# Side chain by side chain: a minibinder for a sigma-70 region 2 protein

Our target was an RNA polymerase sigma-70 region 2 domain-containing protein from Planococcaceae, or possibly one domain of it: MTIDEKLMTGILNREEQALSELYDRYHRILWNIARQNNPDQSVCEQLVTHVFRTVWTKPQDFMQNRKLLAMLIECCQSQNMISTNKI

Our starting design was a minibinder of 94 residues: QSVANASKKAKKKLRKKLKKQVKKLKKMLKKLKKKAAAAGGSSAKLLAKYGMTEADLEDFDEILDALEDFESIYTMMNIIFSLEKKLTAFLAAN

Predicted structure:
């Protein structure tokens, strides 16, 4: 069982410490990715906060047979991509 | 909508090419880590010239491992481009 699987199991069981550990593990990566696409620091804070809020409120969406970081990055990028996918 | 689905074969071919690029980036990162380690105590200072930290190198490993599992080709391409730019700049100079 990977550390990501252990953390998601904890989050599924409503253990707040597991969310805190997930944040510590991935916050910098998500922040740096958000900053690449947005000059506004306040927007980047909202994007990263949205990712971890979504993990907490809909943990099943992150229990797929894929690497967790891929899903976290895609979650972060999907907020930015809404306007670029509008045709 | 039909443009987004124009060719399943084209998407599969593009994804295959992107996976090869991820493999290339993993090799470039390994080479970068060796050059940074060879700088010894100056490693952090060398990396800082290119806007990187030693922690970033670990983050890049994690990102590269995750890239093979992305569903979004657009997101995959954006991340690959960003990483390739950083790694190439370092390796070209060092």
């Amino acid at each position: 069982m990977t550390i990501d699987e252990k953390l998601m199991t904890g989050i599924l069981n409503r253990e707040e410490q597991a969310l805190s550990e997930l944040y510590d593990r991935y916050h910098r990566i998500l922040w740096n990715i958000a900053r690449q696409n947005n000059p506004d620091q306040s927007v980047c804070e909202q994007l990263v906060t949205h990712v971890f809020r979504t993990v907490w409120t809909k943990p099943q969406d992150f229990m797929q047979n894929r690497k967790l970081l891929a899903m976290l990055i895609e979650c972060c990028q999907s907020q930015n991509m809404i306007s670029t996918n509008k045709i | 909508q039909s443009v987004a689905n124009a060719s399943k074969k084209a998407k599969k071919k593009l994804r295959k090419k992107l996976k090869k690029q991820v493999k290339k980036l993993k090799k470039m990162l390994k080479k970068l880590k060796k050059k940074a380690a060879a700088a010894g105590g100056s490693s952090a200072k060398l990396l800082a010239k290119y806007g990187m930290t030693e922690a970033d190198l670990e983050d890049f490993d994690e990102i590269l491992d995750a890239l093979e599992d992305f569903e979004s080709i657009y997101t995959m391409m954006n991340i690959i481009f960003s990483l390739e730019k950083k790694l190439t700049a370092f390796l070209a100079a060092n």

Picture the site as a mostly helical surface. The target's Ile29, Leu69, Ala70 and Ile73 offered nonpolar packing, while its Arg28, Arg66, Lys67 and Glu74 supplied charges. The binder met this surface with helix 3, helix 4 and the loop between them.

All the structures and binding effects here were predicted, and nothing was measured. Each step altered the best design so far, which I will call the template, and was compared with it. Changes were always made in the binder.

## 1. Position 71

We began in the connecting loop with glutamate 71 to threonine, which was predicted to be neutral, so the template stayed. Thr71 lost the salt bridge to the target's Arg66 but still lay against it. It also kept a backbone hydrogen bond to target Glu74 and gained further hydrogen bonding there.

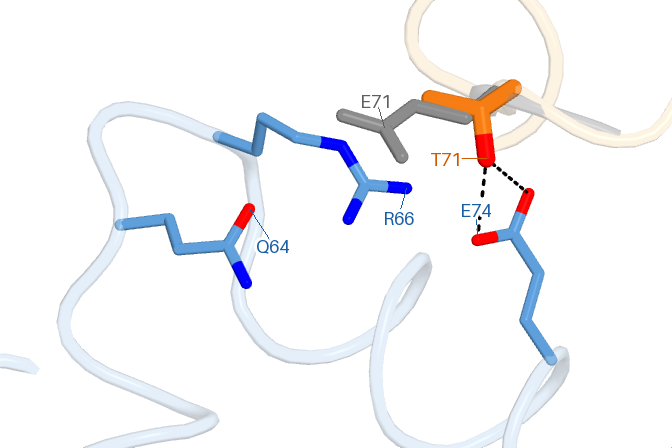
Glutamate 71 to threonine, with the old side chain gray, the new one orange, and target Gln64, Arg66 and Glu74 blue. These views use one predicted model apiece and draw its polar contacts as dashes; the discussion ignores those that don't recur across predictions.

## 2. Position 82

Serine 82 to asparagine, in helix 4, was also predicted to be neutral and was not adopted here. Both side chains hydrogen-bonded to the target's Gln36. The larger amide added some packing against it, to no evident advantage.

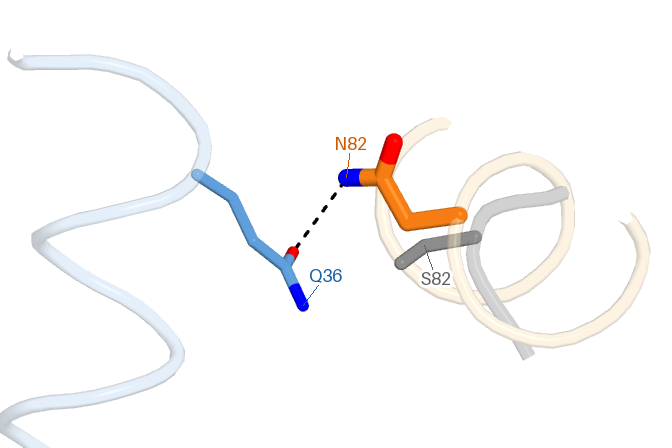
Serine 82 to asparagine, beside target Gln36.

## 3. Position 62

Next came glutamate 62 to methionine in helix 3. It was predicted to be beneficial and entered the template. Glu62 had only grazed the target's Tyr26, Ile29 and Leu69, whereas Met62 settled against Tyr26 and Ile29. A flexible, nonpolar chain probably suited that greasy patch better than a carboxylate, which prefers water. Elsewhere, binder Ile79 gained contact with target Ile73.

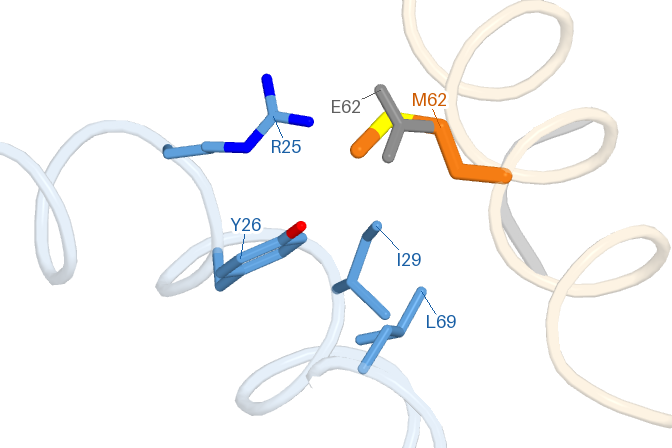
Glutamate 62 to methionine, with target Arg25, Tyr26, Ile29 and Leu69.

## 4. Positions 70 and 82

Phenylalanine 70 to methionine came together with serine 82 to asparagine. The pair was predicted to be beneficial, and both were carried forward. In the loop, Met70 covered the same target residues as the ring had: Ala70, Ile73 and Glu74. Asn82 again added packing to its hydrogen bond with target Gln36. Since that change alone had been neutral on an earlier template, methionine was the likelier contributor, perhaps fitting the surface more easily than a rigid ring.

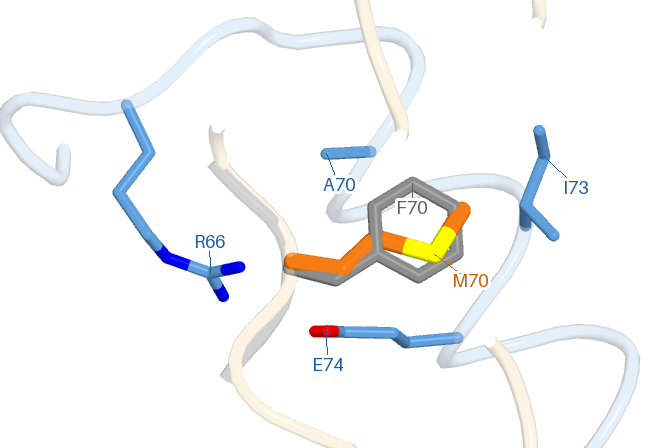
Phenylalanine 70 to methionine, with target Arg66, Ala70, Ile73 and Glu74.

## 5. Positions 62 and 65

In helix 3, methionine 62 to arginine plus aspartate 65 to tryptophan was predicted to be deleterious, and neither was kept. Arg62 still touched the target's Ile29, but left Tyr26 and brought its positive charge near Arg25. Trp65 stayed against target Lys67 and added a backbone hydrogen bond. Binder Glu68 formed a salt bridge with that lysine, while binder Ile79 moved from target Ile73 to Ile33. Repulsion and lost packing at position 62 were plausible causes, but we cannot separate the two changes.

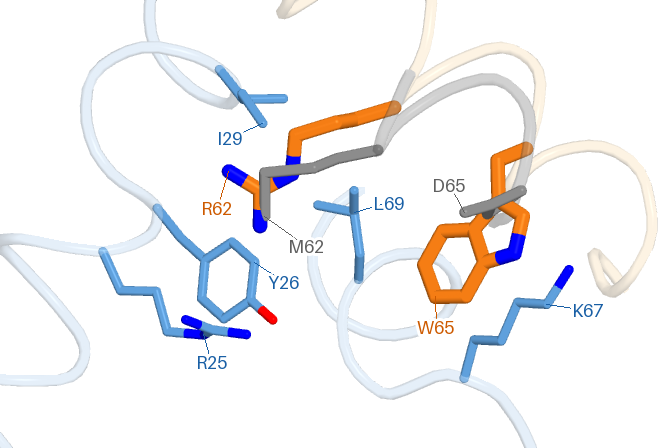
Methionine 62 to arginine and aspartate 65 to tryptophan, with target Arg25, Tyr26, Ile29, Lys67 and Leu69.

## 6. Position 78

For asparagine 78 to glutamine, in helix 4, the prediction was neutral and the template stood. Either amide could hydrogen-bond to the target's Gln77, so the extra length seemed to offer little. Binder Glu71 also came near the like charge of target Glu74.

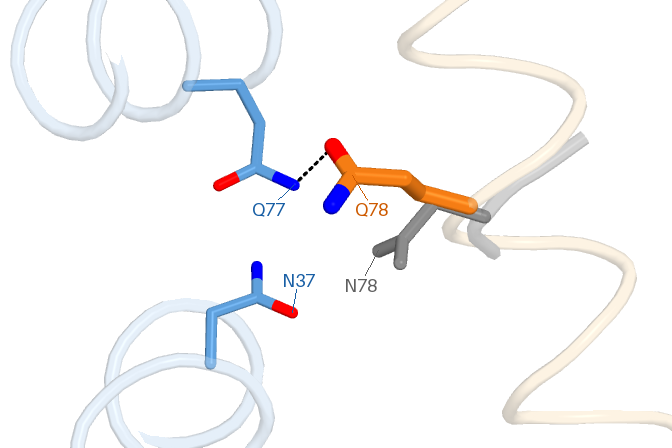
Asparagine 78 to glutamine, near target Asn37 and Gln77.

## 7. Position 71

Back in the loop, glutamate 71 to valine was predicted to be neutral and was set aside. Like threonine, valine gave up the salt bridge to the target's Arg66 while preserving the packing there and the backbone hydrogen bond to target Glu74. The charge thus appeared dispensable.

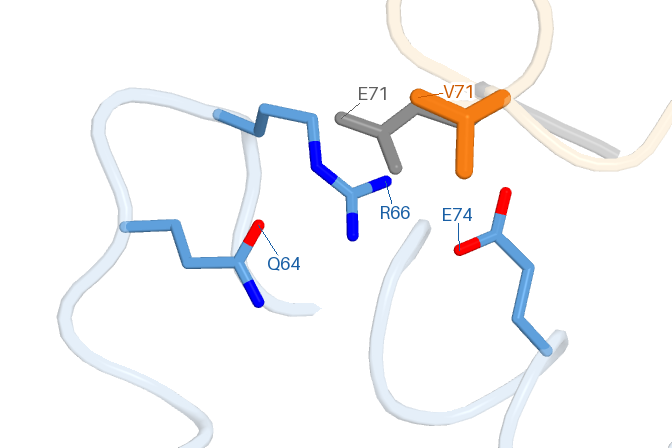
Glutamate 71 to valine, with target Gln64, Arg66 and Glu74.

## 8. Position 74

Tyrosine 74 to glutamate, in the binder's helix 4, was predicted to be beneficial and gave us a new template. The tyrosine had merely brushed the target's Met81, and the glutamate made no lasting target contact. The contacts did not explain the gain, though removing a large, poorly engaged ring may have helped.

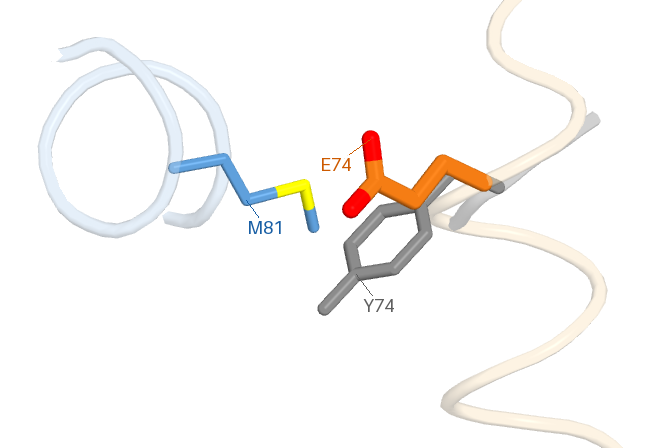
Tyrosine 74 to glutamate, beside target Met81.

## 9. Position 6

Now look near the binder's amino terminus, where alanine 6 to methionine was predicted to be beneficial and was retained. Neither side chain at this loop position held any contact with the target. A hydrogen bond from binder Asn78 to target Gln77 reappeared, but the contacts showed no direct link to position 6, and the reason for the gain remained unclear.

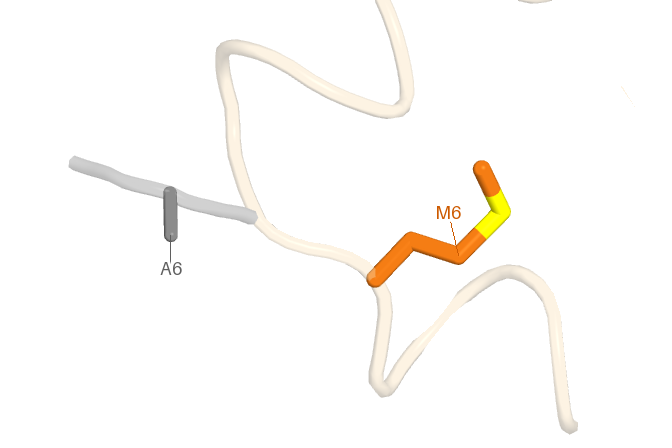
Alanine 6 to methionine, with the old binder laid onto the new pose and no target residue close enough to draw.

## 10. Position 65

Aspartate 65 to phenylalanine was predicted to be strongly deleterious and was discarded. Asp65 had rested against the target's Lys67, but the ring only skimmed target Arg25 and Tyr26, and the binder shifted. Along helix 3, Ile63 lost its packing on target Ile29, Ala66 left target Ala70, and Asp69 lost its backbone hydrogen bond to target Arg66. A new hydrogen bond from binder Asp59 to target Asn32 apparently could not compensate. As with the earlier pair containing tryptophan, aromatic bulk may have been a poor substitute for a small acid beside a lysine.

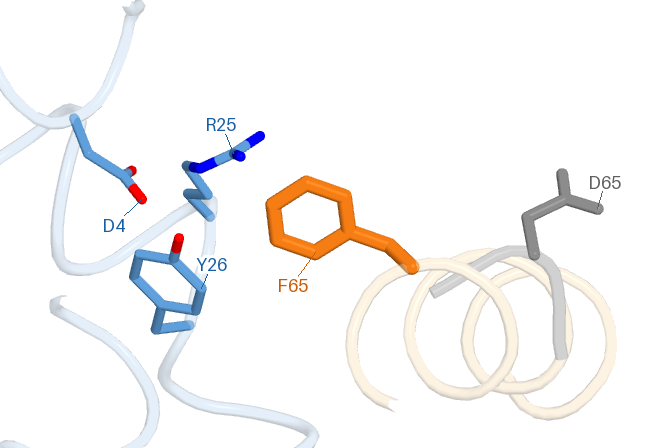
Aspartate 65 to phenylalanine, with the old binder laid onto the new pose and target Asp4, Arg25 and Tyr26 drawn.

## 11. Position 74

Changing the binder's glutamate 74 to glutamine was predicted to be neutral, so glutamate remained. Neither engaged the target steadily, suggesting that the earlier gain had not required negative charge. Notice too that binder Asn78 lost its hydrogen bonds to target Asn37 and Gln77 without apparent cost.

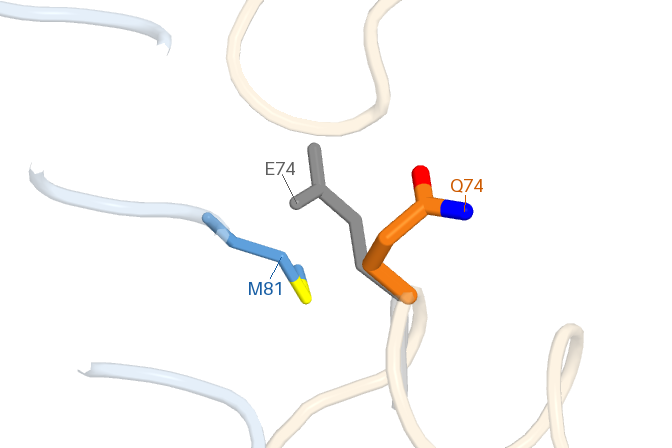
Binder glutamate 74 to glutamine, beside target Met81.

## 12. Position 70

With methionine 70 to glutamine, the predicted effect was strongly deleterious, and the template was left alone. Met70 had lain across the target's Ala70, Ile73 and Glu74, while Gln70 found no stable partner. Binder Ala66 lost target Ala70, and the backbone hydrogen bonds from binder Asp69 and Glu71 to target Arg66 and Glu74 disappeared. Instead, binder Ala55 and Glu58 engaged target Arg28, and binder Asp59 bonded to target Asn32. Because glutamine and methionine are similar in size, nonpolar character was probably what had anchored this loop.

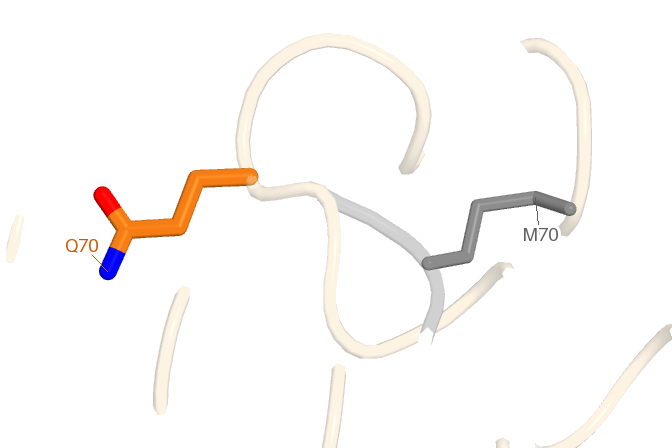
Methionine 70 to glutamine, with the old binder superimposed on the new pose and no target residue near enough to show.

## 13. Positions 62 and 82

Methionine 62 to glutamine and asparagine 82 to methionine were together predicted to be deleterious, and both were dropped. Gln62 kept the target's Ile29 but lost Tyr26. Met82 touched target Gln36 without the hydrogen bond. Binder Asn78 also lost its bond to target Asn37, while binder Thr75 gained packing on target Glu74. Either mismatch could have mattered: an amide on a nonpolar patch, or a nonpolar chain facing an amide.

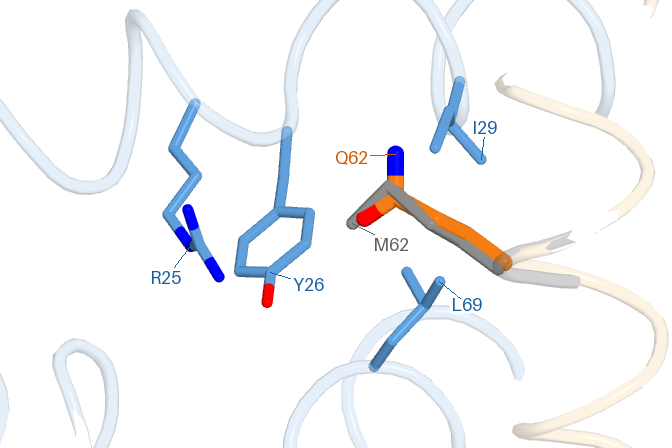
Methionine 62 to glutamine, with target Arg25, Tyr26, Ile29 and Leu69.

## 14. Position 69

At the end of helix 3, aspartate 69 to glutamine was predicted to be neutral and was not taken up. Gln69 preserved the packing on the target's Arg66 and Lys67, the backbone hydrogen bond to Arg66, and the bond to Lys67's backbone. Even beside these basic residues, an acid seemed unnecessary.

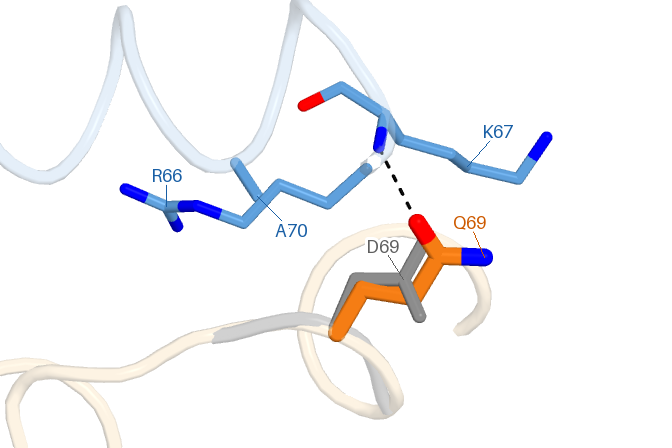
Aspartate 69 to glutamine, with target Arg66, Lys67 and Ala70.

## 15. Positions 66 and 79

This step combined alanine 66 to valine with isoleucine 79 to glutamate. It was predicted to be deleterious, so the template held. In helix 3, Val66 added the target's Lys67 to its contacts with Leu69 and Ala70. In helix 4, Glu79 kept target Ile73, reached Ile33 and hydrogen-bonded to Gln77. Binder Thr53 and Asp56 picked up target Arg28, and binder Thr75 met target Glu74, but binder Asp65 lost target Lys67. Why did the new contacts not help? Crowding at position 66 or a charge among isoleucines might have outweighed them, though neither change was tested alone.

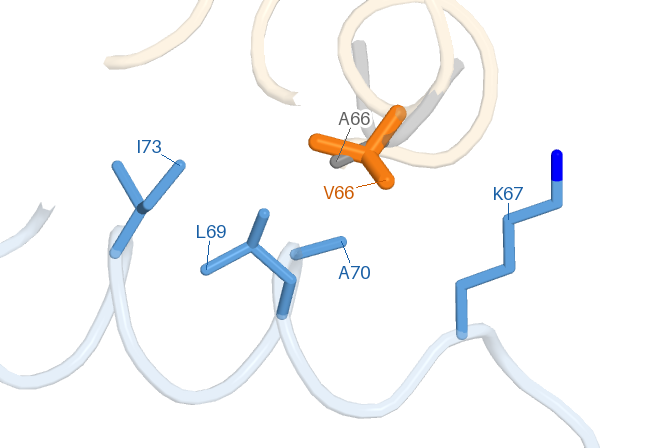
Alanine 66 to valine, with target Lys67, Leu69, Ala70 and Ile73.

## 16. Position 69

Aspartate 69 to glutamate gave a neutral prediction, and aspartate stayed. The longer acid lost the backbone hydrogen bond to the target's Arg66, yet still leaned on Arg66 and Lys67 and bonded to the lysine's backbone. The position appeared tolerant of a little extra length.

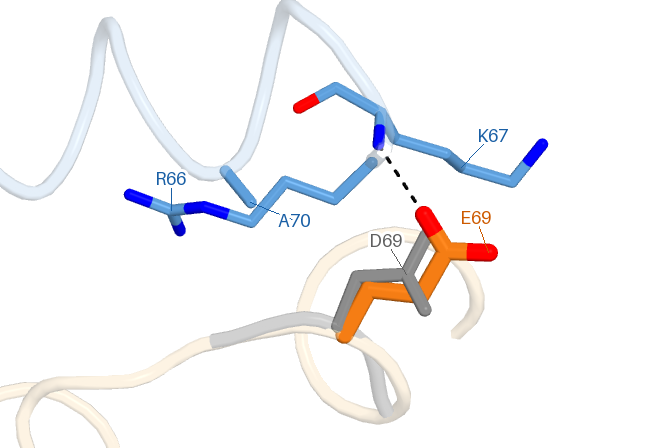
Aspartate 69 to glutamate, with target Arg66, Lys67 and Ala70.

## 17. Position 63

Isoleucine 63 to leucine, in helix 3, was predicted to be deleterious and was rejected. Ile63 had packed against the target's Ile29, whereas leucine made only glancing contact with Ile29, Ile33, Leu69 and Ile73. Binder Met62 also lost target Tyr26, and binder Asn78 lost its bond to target Gln77. These side chains are isomers, so the placement of the branch probably mattered.

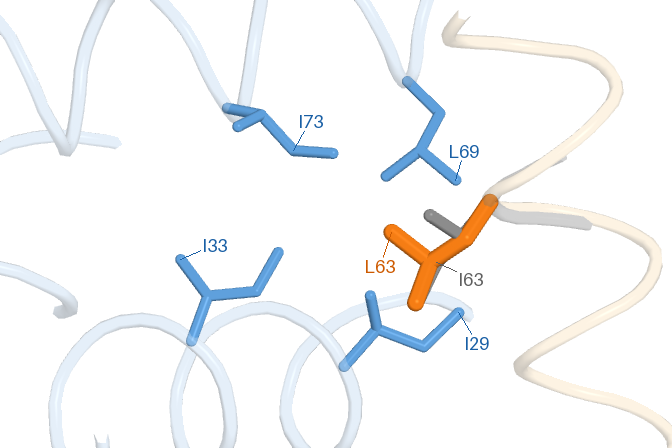
Isoleucine 63 to leucine, with target Ile29, Ile33, Leu69 and Ile73.

## 18. Positions 71 and 74

Glutamate 71 to aspartate with glutamate 74 to arginine was predicted to be neutral, leaving the template unchanged. Asp71 kept the packing and salt bridge with target Arg66 and the backbone hydrogen bond to target Glu74, though it approached that residue's negative charge. Binder Arg74 had no persistent target contact, again suggesting that charge there mattered little.

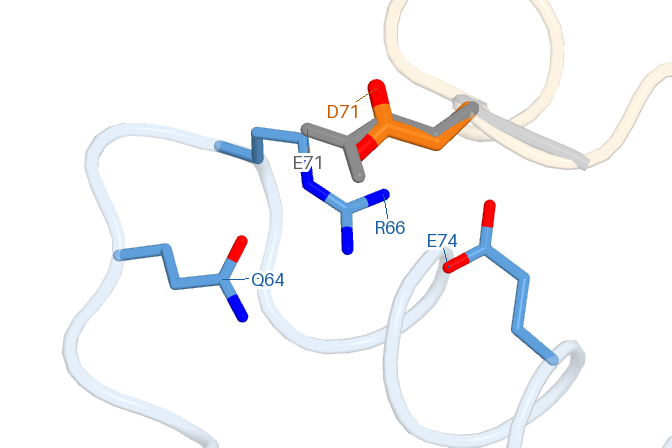
Glutamate 71 to aspartate, with target Gln64, Arg66 and Glu74.

## What this target wanted from a binder

The best design carried alanine 6 to methionine, glutamate 62 to methionine, phenylalanine 70 to methionine, tyrosine 74 to glutamate and serine 82 to asparagine. Together these were predicted to be strongly beneficial relative to the start, and the interface was modelled with confidence.

Its sequence was: QSVANMSKKAKKKLRKKLKKQVKKLKKMLKKLKKKAAAAGGSSAKLLAKYGMTEADLEDFDMILDALEDMESIETMMNIIFNLEKKLTAFLAAN

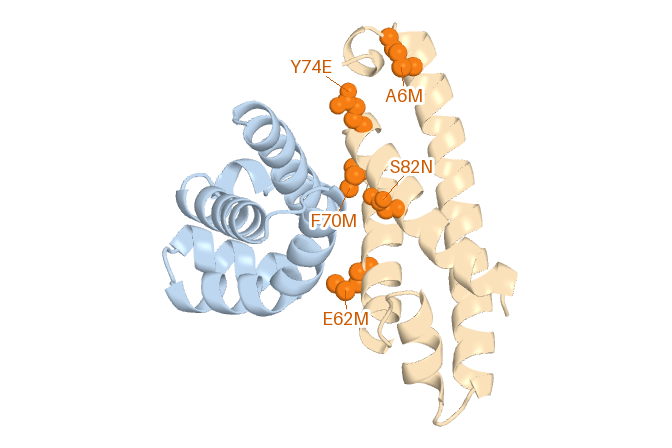
The whole final complex, with the target pale blue, the binder pale orange, and side chains that differ from the start as orange spheres.

So what should we take away? The predictions favored well-fitted nonpolar side chains: methionine at binder position 62 against target Tyr26 and Ile29, isoleucine at 63 against Ile29, and methionine at 70 across target Ala70, Ile73 and Glu74. Binder Ala66 and Ile79 completed that surface, although they were only tested together.

Around it, the favored design kept binder Asp59 paired with target Arg28, Asp65 against target Lys67, and a small hydrogen-bonding residue at 82 facing target Gln36. Binder position 69 accepted an acid or an amide, and 71 tolerated varied side chains while its backbone bond persisted. A flexible polar residue at 74 and methionine at 6 were favored for reasons the contacts left unexplained.

Above all, the predictions argued against an aromatic ring at binder position 65 and a polar replacement at 70. They also disfavored leucine at 63 and, less certainly because the changes were paired, arginine or glutamine at 62, extra bulk at 66, a charge at 79 and methionine at 82.